Side-chain changes in a minibinder against a Bacteroidota response regulator receiver domain-containing protein

Target sequence: MSTKKVFVVEDDEDIRLLIDYILKDDLYQVQLFPDVNTLKKGLSLELPALIVLDIMLPDGDGVEICRQLKEDAATTHIPVLLMSAHRSKREMQENAHSDGFISKPFDINLFKAKVDEYMMAS

Starting binder sequence: QKKKRKRKILIALYRLFIKAFKAFEKLTDDEDDEDYDEEEIQEEEMLLQQALALMRQVLEKLAQQ

Predicted complex (target, then binder):
């Protein structure tokens, strides 16, 4: 039985490094991606137990990507948490079909706890 | 090992602060406002807010060790 992974998509290198530190856990692994293209390559190699996806990415809209993941039979089962600024919340909820969201700027303990909820339920 | 990870985190916080400062500088630059874009301004403000929140919280977490 392989160790569960959470995939996190965030375009800022330094924020990715901090997220890696924040989410460090003995029961699951974190794999980080800078953009949609690398996320898609990662998904072709391995399916995670959770995807945390920033809506503002250099090569795509995280809301649209979430919708695509939910429409694809290969990935529809994977929970998706969107990371978003408050101003896009209403549009996100109506169009993305995400399993939840994380508001930016976020509290690091609440962020970790939210990820843990999905990783432990899996 | 802990000192190497702490130093790596502090460097990331420093670089993130520099990015946020450059974003703020861009928001206050009056020279060529022809390319003014409210979505870009909101993105740069969010980068600044996120950087400040992460800096404070991660520094507090490191200090508790």
């Amino acid at each position: 039985m392989s160790t569960k992974k959470v995939f996190v998509v965030e375009d800022d290198e330094d924020i990715r490094l901090l997220i890696d530190y924040i989410l460090k856990d003995d029961l699951y692994q974190v794999q980080l991606f800078p953009d949609v293209n690398t996320l898609k390559k990662g998904l072709s190699l391995e399916l995670p137990a959770l995807i945390v996806l920033d809506i503002m990415l250099p090569d795509g809209d995280g809301v649209e990507i979430c919708r695509q993941l939910k429409e694809d039979a290969a990935t529809t089962h994977i929970p998706v948490l969107l990371m978003s600024a408050h101003r896009s919340k209403r549009e996100m909820q109506e169009n993305a079909h995400s399993d939840g969201f994380i508001s930016k700027p976020f509290d690091i303990n609440l962020f970790k706890a939210k990820v843990d909820e999905y990783m432990m339920a899996s | 090992q802990k000192k190497k990870r702490k130093r790596k985190i502090l460097i990331a916080l420093y670089r993130l602060f520099i990015k946020a400062f450059k974003a703020f500088e861009k928001l206050t630059d009056d020279e060529d406002d022809e390319d003014y874009d409210e979505e870009e301004i909101q993105e740069e403000e969010m980068l600044l807010q996120q950087a400040l929140a992460l800096m404070r919280q991660v520094l507090e977490k490191l200090a508790q060790q």

All structures were predicted, and every statement about binding rests on a computed assessment of them rather than on measurement.

Design 1. Ala12Pro changed a residue in the binder's first helix that lay against target Asp14 and Leu17. Relative to the parent (the best design so far, here the starting binder), it was predicted to bind worse. Proline kept both contacts, so the cost probably arose in the backbone, where it cannot donate the hydrogen bond that a helix requires.

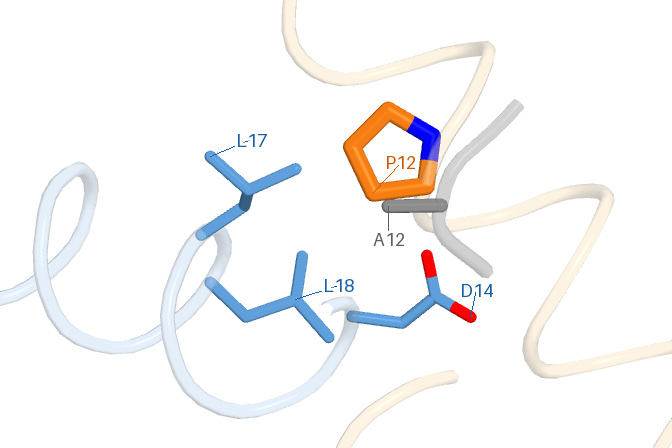
Ala12Pro beside target Asp14, Leu17 and Leu18, with the old side chain in gray, the new one in orange and target residues in blue. The close-ups each come from a single predicted structure, whose polar contacts are dashed; the text counts only contacts that most of the models share.

Design 2. Gln57Ile replaced a second-helix glutamine that hydrogen-bonded to the backbone of target Phe106 and Ile108 and packed against Asp107 and Ile108. The modelled interface deteriorated. Isoleucine retained only the contact with Ile108. A hydrocarbon side chain cannot pair with backbone polar groups, which likely accounted for the decline.

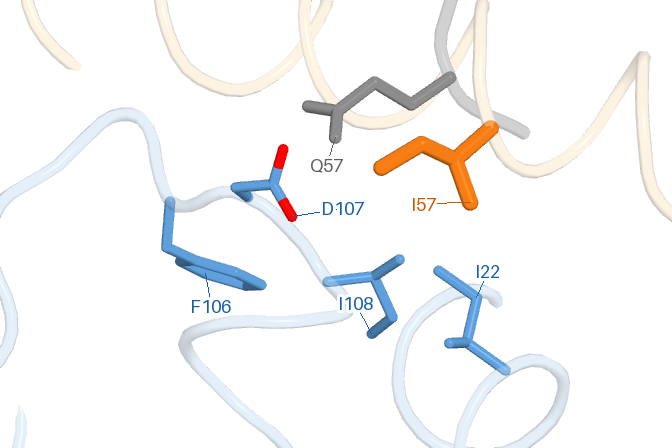
Gln57Ile with target Ile22, Phe106, Asp107 and Ile108.

Design 3. Ala53Ser + Lys61Leu altered the second helix, where Ala53 grazed target Pro105 and Lys61 rested on target Tyr21 and Ile108. The pair was predicted to be neutral and was not kept. Ser53 lightly touched Pro105 and Phe106, Leu61 held Tyr21 but not Ile108, and binder Met46 lost contact with Pro105. Neither change seemed important, although opposing effects could have cancelled.

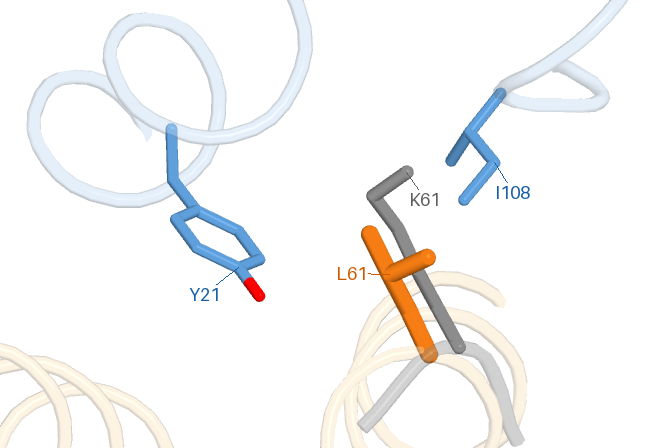
Lys61Leu with target Tyr21 and Ile108.

Design 4. Gln42Asn shortened a second-helix side chain that had no persistent contact with the target. Predicted binding was essentially unchanged, and the parent was retained. Asparagine likewise formed no lasting contact, consistent with a position outside the interface.

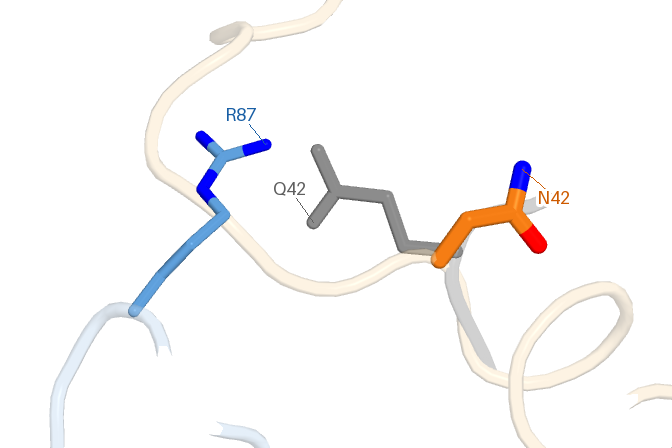
Gln42Asn and target Arg87.

Design 5. Lys19Glu reversed the charge of a first-helix lysine that packed on target Asp12 and formed salt bridges with Asp12 and Asp14. This design was expected to be a weaker binder. Glu19 made no stable contact, presumably because a carboxylate cannot pair with these aspartates. Elsewhere, binder Ala12 lost target Leu17 and binder Met46 lost Pro105, while binder Val58 gained Ile108.

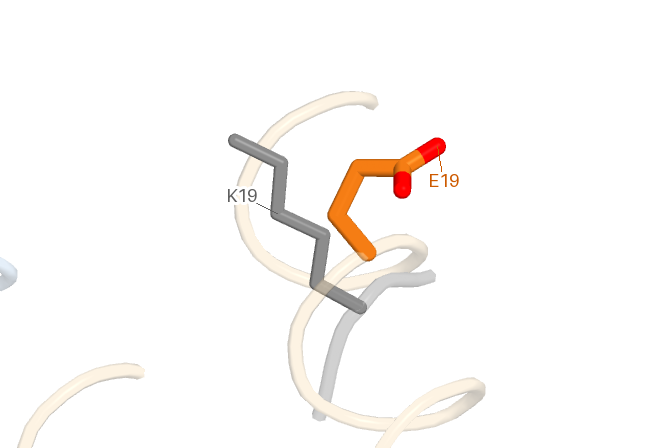
Lys19Glu, with the old binder superimposed on the new pose and no target residue near enough to draw.

Design 6. Gln57Leu + Leu62Trp changed two second-helix residues: the glutamine bonded to the backbone of target Phe106 and Ile108, and a leucine that only brushed target Tyr21. Together they were predicted to weaken binding. Trp62 gained a hydrogen bond to Tyr21, but Leu57 merely packed on Ile108. Loss of the backbone bonds was a plausible cause, as in design 2, though the tryptophan may also have contributed.

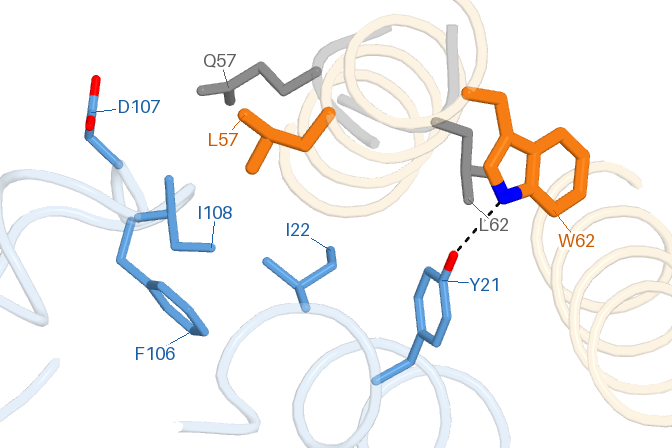
Gln57Leu + Leu62Trp with target Tyr21, Ile22, Phe106, Asp107 and Ile108.

Design 7. Ile9Phe enlarged a first-helix residue that packed against Leu18 and Tyr21 on a target helix. The change was predicted to be strongly deleterious. The binder could no longer be placed with confidence, so no new contacts could be assigned. The rigid ring may have been too bulky for the space that isoleucine occupied.

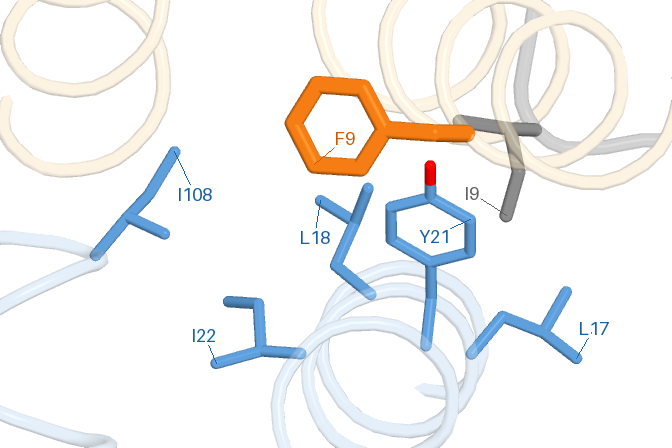
Ile9Phe with target Leu17, Leu18, Tyr21, Ile22 and Ile108.

Design 8. Lys8His + Ile9Met altered neighbours in the first helix, of which Lys8 had no lasting target contact and Ile9 lay on target Leu18 and Tyr21. The design was predicted to bind worse. His8 stayed clear of the target and Met9 kept the isoleucine's partners, but binder Val58 and Lys61 both lost Tyr21. Together with design 7, this suggested that compact, branched isoleucine fitted best, although an effect of His8 could not be excluded.

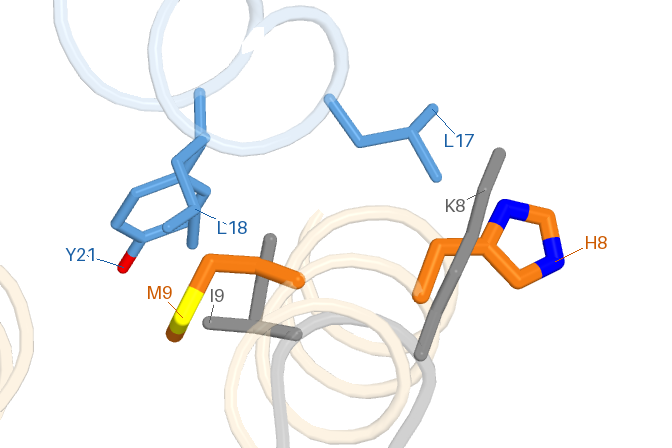
Lys8His + Ile9Met with target Leu17, Leu18 and Tyr21.

Design 9. Leu62Tyr put an aromatic ring near the end of the second helix, where leucine made only glancing contact with target Tyr21. The modelled interface deteriorated. Tyr62 did pack against Tyr21, so the contacts did not explain the result.

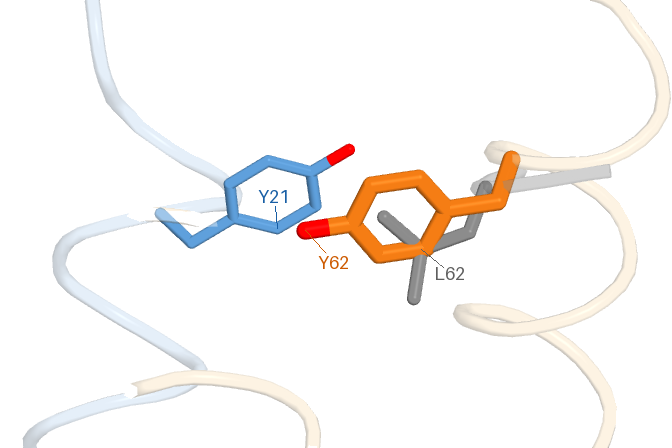
Leu62Tyr beside target Tyr21.

Design 10. Lys19Leu + Leu54Arg replaced the lysine paired with target Asp12 and Asp14 and a second-helix leucine seated on target Ile15, Leu18 and Phe106. This was expected to be a far weaker binder, and no reliable binding arrangement emerged. The changes removed a charge from an acidic site and introduced one at a hydrophobic site. Either could have been damaging, and this design did not separate them.

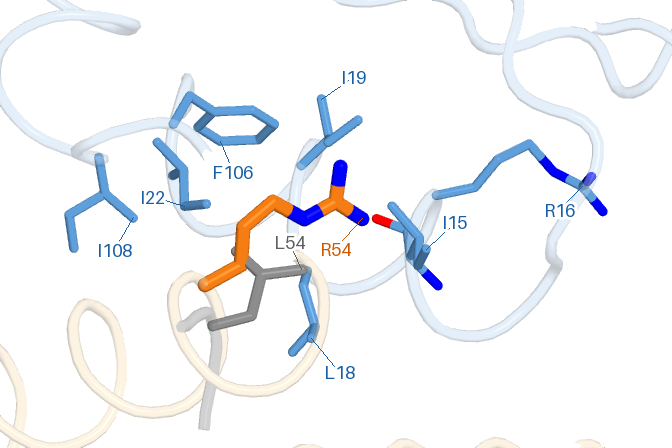
Leu54Arg, superimposed on the earlier design's pose, with target Ile15, Arg16, Leu18, Ile19, Ile22, Phe106 and Ile108.

Design 11. Arg5Glu reversed a charge early in the first helix, where arginine sat close to the similarly positive target Lys24. The change was predicted to strengthen binding, and this design became the parent. Glu5 formed a salt bridge with Lys24, so the gain probably came from turning a repulsion into an attraction.

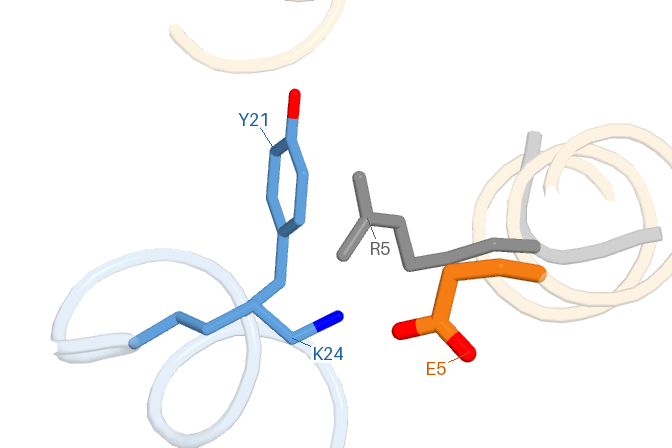
Arg5Glu with target Tyr21 and Lys24.

Design 12. Lys22Glu reversed another first-helix charge, at a residue with no consistent target contact. It was predicted to be neutral and was not carried forward. Glu22 also stayed away from the target, suggesting that charge mattered little without a nearby partner.

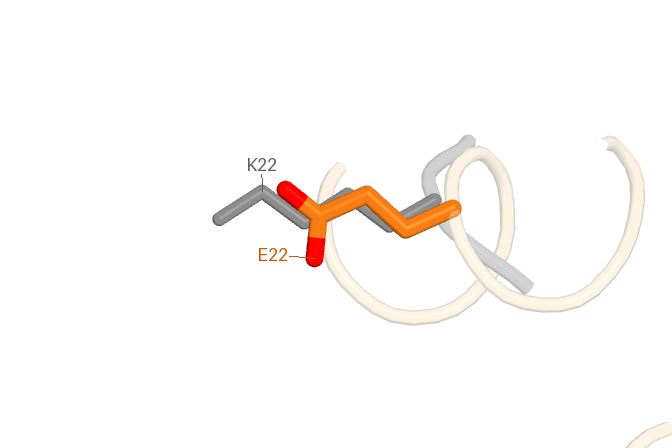
Lys22Glu, with no target residue close enough to be shown.

Design 13. Lys19Phe substituted an aromatic ring for the lysine bridging target Asp12 and Asp14. The design was predicted to bind much worse. Phe19 found no stable partner, while binder Met46 lost target Lys104 and binder Leu54 lost target Ile15. The missing salt bridges may have loosened the second helix's contacts as well.

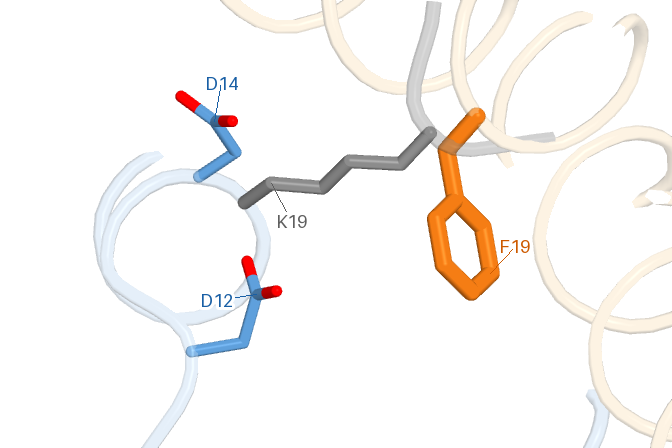
Lys19Phe with target Asp12 and Asp14.

Design 14. Gln50Phe changed a second-helix residue that, in this parent, rested on Pro105 in a target loop. The modelled interface was of about the same quality, and the parent stood. Phe50 spread across target Ile15, Lys104, Pro105 and Phe106, but binder Met46 lost Lys104 and Pro105. The ring appeared to take over its neighbour's packing with little net benefit.

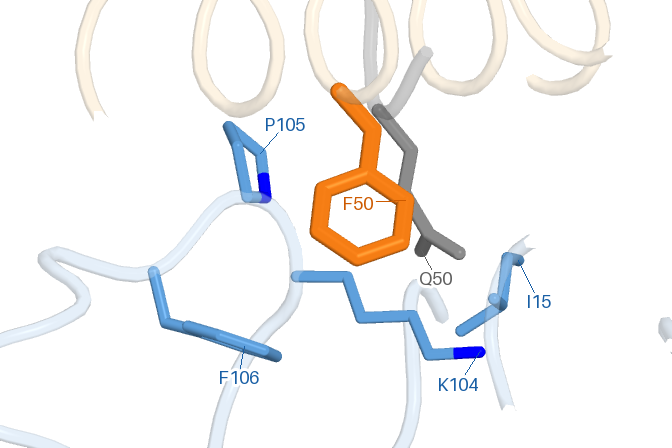
Gln50Phe with target Ile15, Lys104, Pro105 and Phe106.

Design 15. Leu13Ile + Leu47Phe changed one leucine in each helix; Leu13 packed on target Leu18, whereas Leu47 had no sustained target contact. The design was expected to be a much stronger binder and became the parent. Ile13 kept Leu18, and Phe47 reached target Asp12 and Ile15. Binder Leu16 gained target Asp14 and binder Val58 gained Ile22, while binder Ala12 lost Leu18. The ring may have covered previously unused surface, but neither change was tested alone, so the gain belonged to the pair.

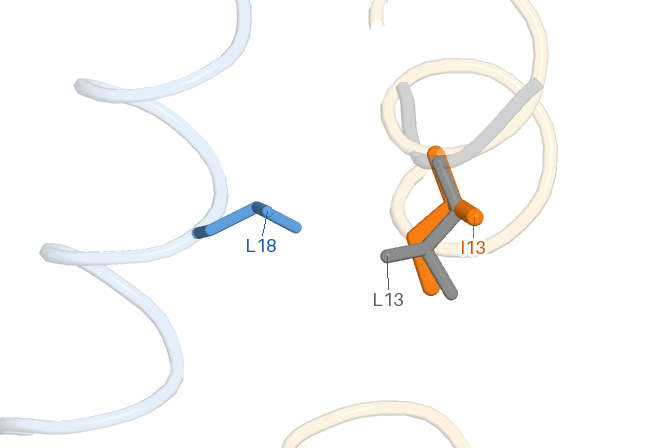
Leu13Ile beside target Leu18.

Design 16. Phe47Met + Leu54Gly replaced second-helix residues that packed on target Asp12 and Ile15 (Phe47) and on Ile15 and Phe106 (Leu54). The combination was predicted to weaken binding severely, and the model did not settle on a trustworthy complex. Glycine offers no side chain for packing and destabilizes helices, while methionine lacks the ring's broad face. Both changes probably uncovered hydrophobic surface, though their shares were unknown.

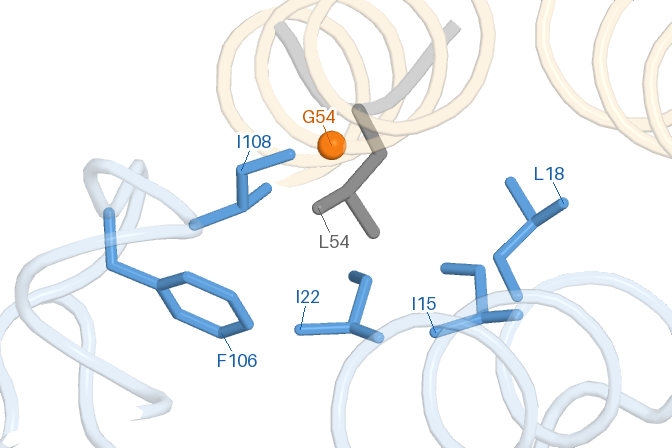
Leu54Gly, overlaid on the earlier design's pose, with target Ile15, Leu18, Ile22, Phe106 and Ile108.

Design 17. Lys19Leu, now alone, replaced the lysine salt-bridged to target Asp12 and Asp14. It was predicted to be highly deleterious. Leu19 only skimmed the aspartates, and a new contact between binder Leu16 and target Leu18 evidently did not compensate. Glutamate, phenylalanine and leucine had all fared worse than lysine here, pointing to the positive charge as the feature that mattered.

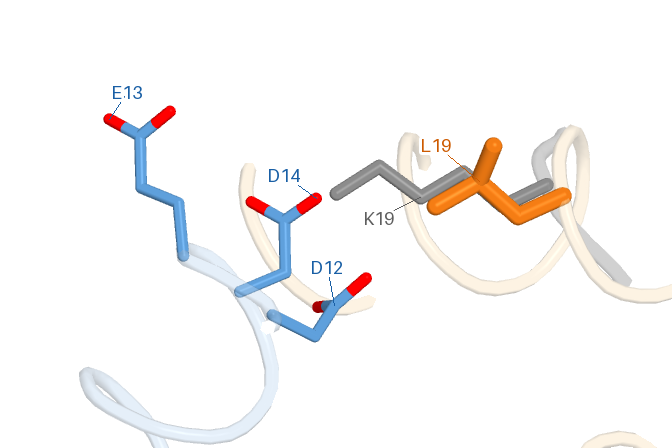
Lys19Leu with target Asp12, Glu13 and Asp14.

Design 18. Met55Ser placed a small polar residue at a second-helix position that had no regular contact with the target. The design was predicted to bind about as well as the parent and was not adopted. Ser55 came just within reach of target Leu18, binder Leu16 gained Leu18, and binder Leu54 lost target Ile15. The methionine therefore seemed to contribute little to the interface.

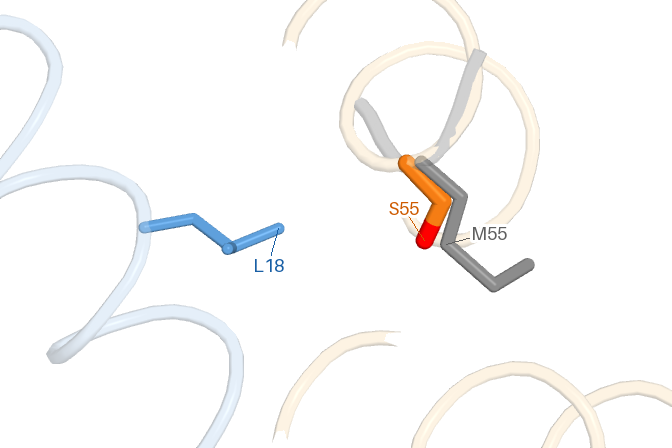
Met55Ser near target Leu18.

Design 19. Gln50Phe was applied to the newer parent, in which the glutamine packed on target Lys104 and Phe106 and hydrogen-bonded to the Phe106 backbone. The change was predicted to be neutral and was not kept. Phe50 again covered target Ile15, Lys104, Pro105 and Phe106, and binder Met46 gained His86. However, the hydrogen bond disappeared, binder Leu16 lost target Asp14 and binder Phe47 lost target Asp12. Gains and losses apparently balanced.

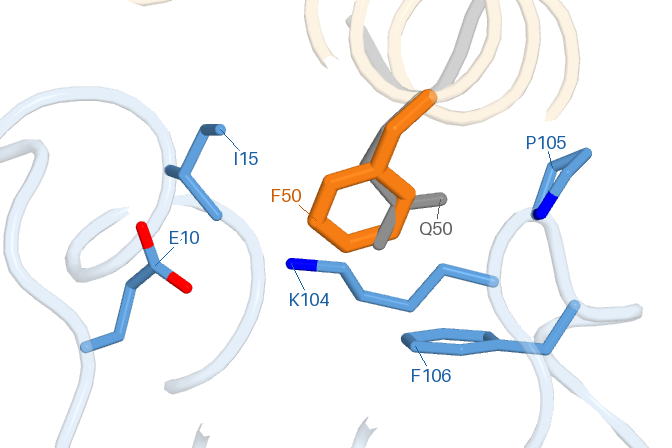
Gln50Phe with target Glu10, Ile15, Lys104, Pro105 and Phe106.

The best design overall was design 15, which carried Arg5Glu + Leu13Ile + Leu47Phe. Its interface was modelled with confidence, and it was predicted to bind far better than the starting binder.

Final binder sequence: QKKKEKRKILIAIYRLFIKAFKAFEKLTDDEDDEDYDEEEIQEEEMFLQQALALMRQVLEKLAQQ

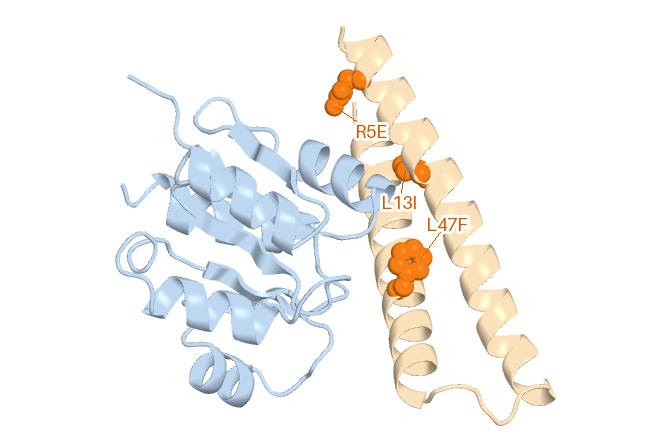
The final complex, with the target in pale blue, the binder in pale orange and side chains that differ from the start as orange spheres.

Overall, the predictions favored a binder that covered the hydrophobic surface formed by target Ile15, Leu18, Tyr21, Ile22, Phe106 and Ile108 with well-fitting nonpolar side chains. These included binder Ile9, the jointly introduced Ile13 and Phe47, and probably Leu54, which was only ever replaced alongside another residue. Around that surface, the predictions favored matched polar partners: lysine at binder position 19 for target Asp12 and Asp14, glutamate at position 5 for target Lys24, and glutamine at position 57 for the backbone of target Phe106 and Ile108. Binder positions 22, 42, 50 and 55, and 53 with 61, tolerated the changes tried.

The predictions argued against proline at binder position 12, phenylalanine at 9, tyrosine at 62 and, less certainly, arginine or glycine at 54. They also disfavored trading the salt bridges of Lys19 or the hydrogen bonds of Gln57 for hydrophobic side chains, and additional contacts alone did not ensure better predicted binding.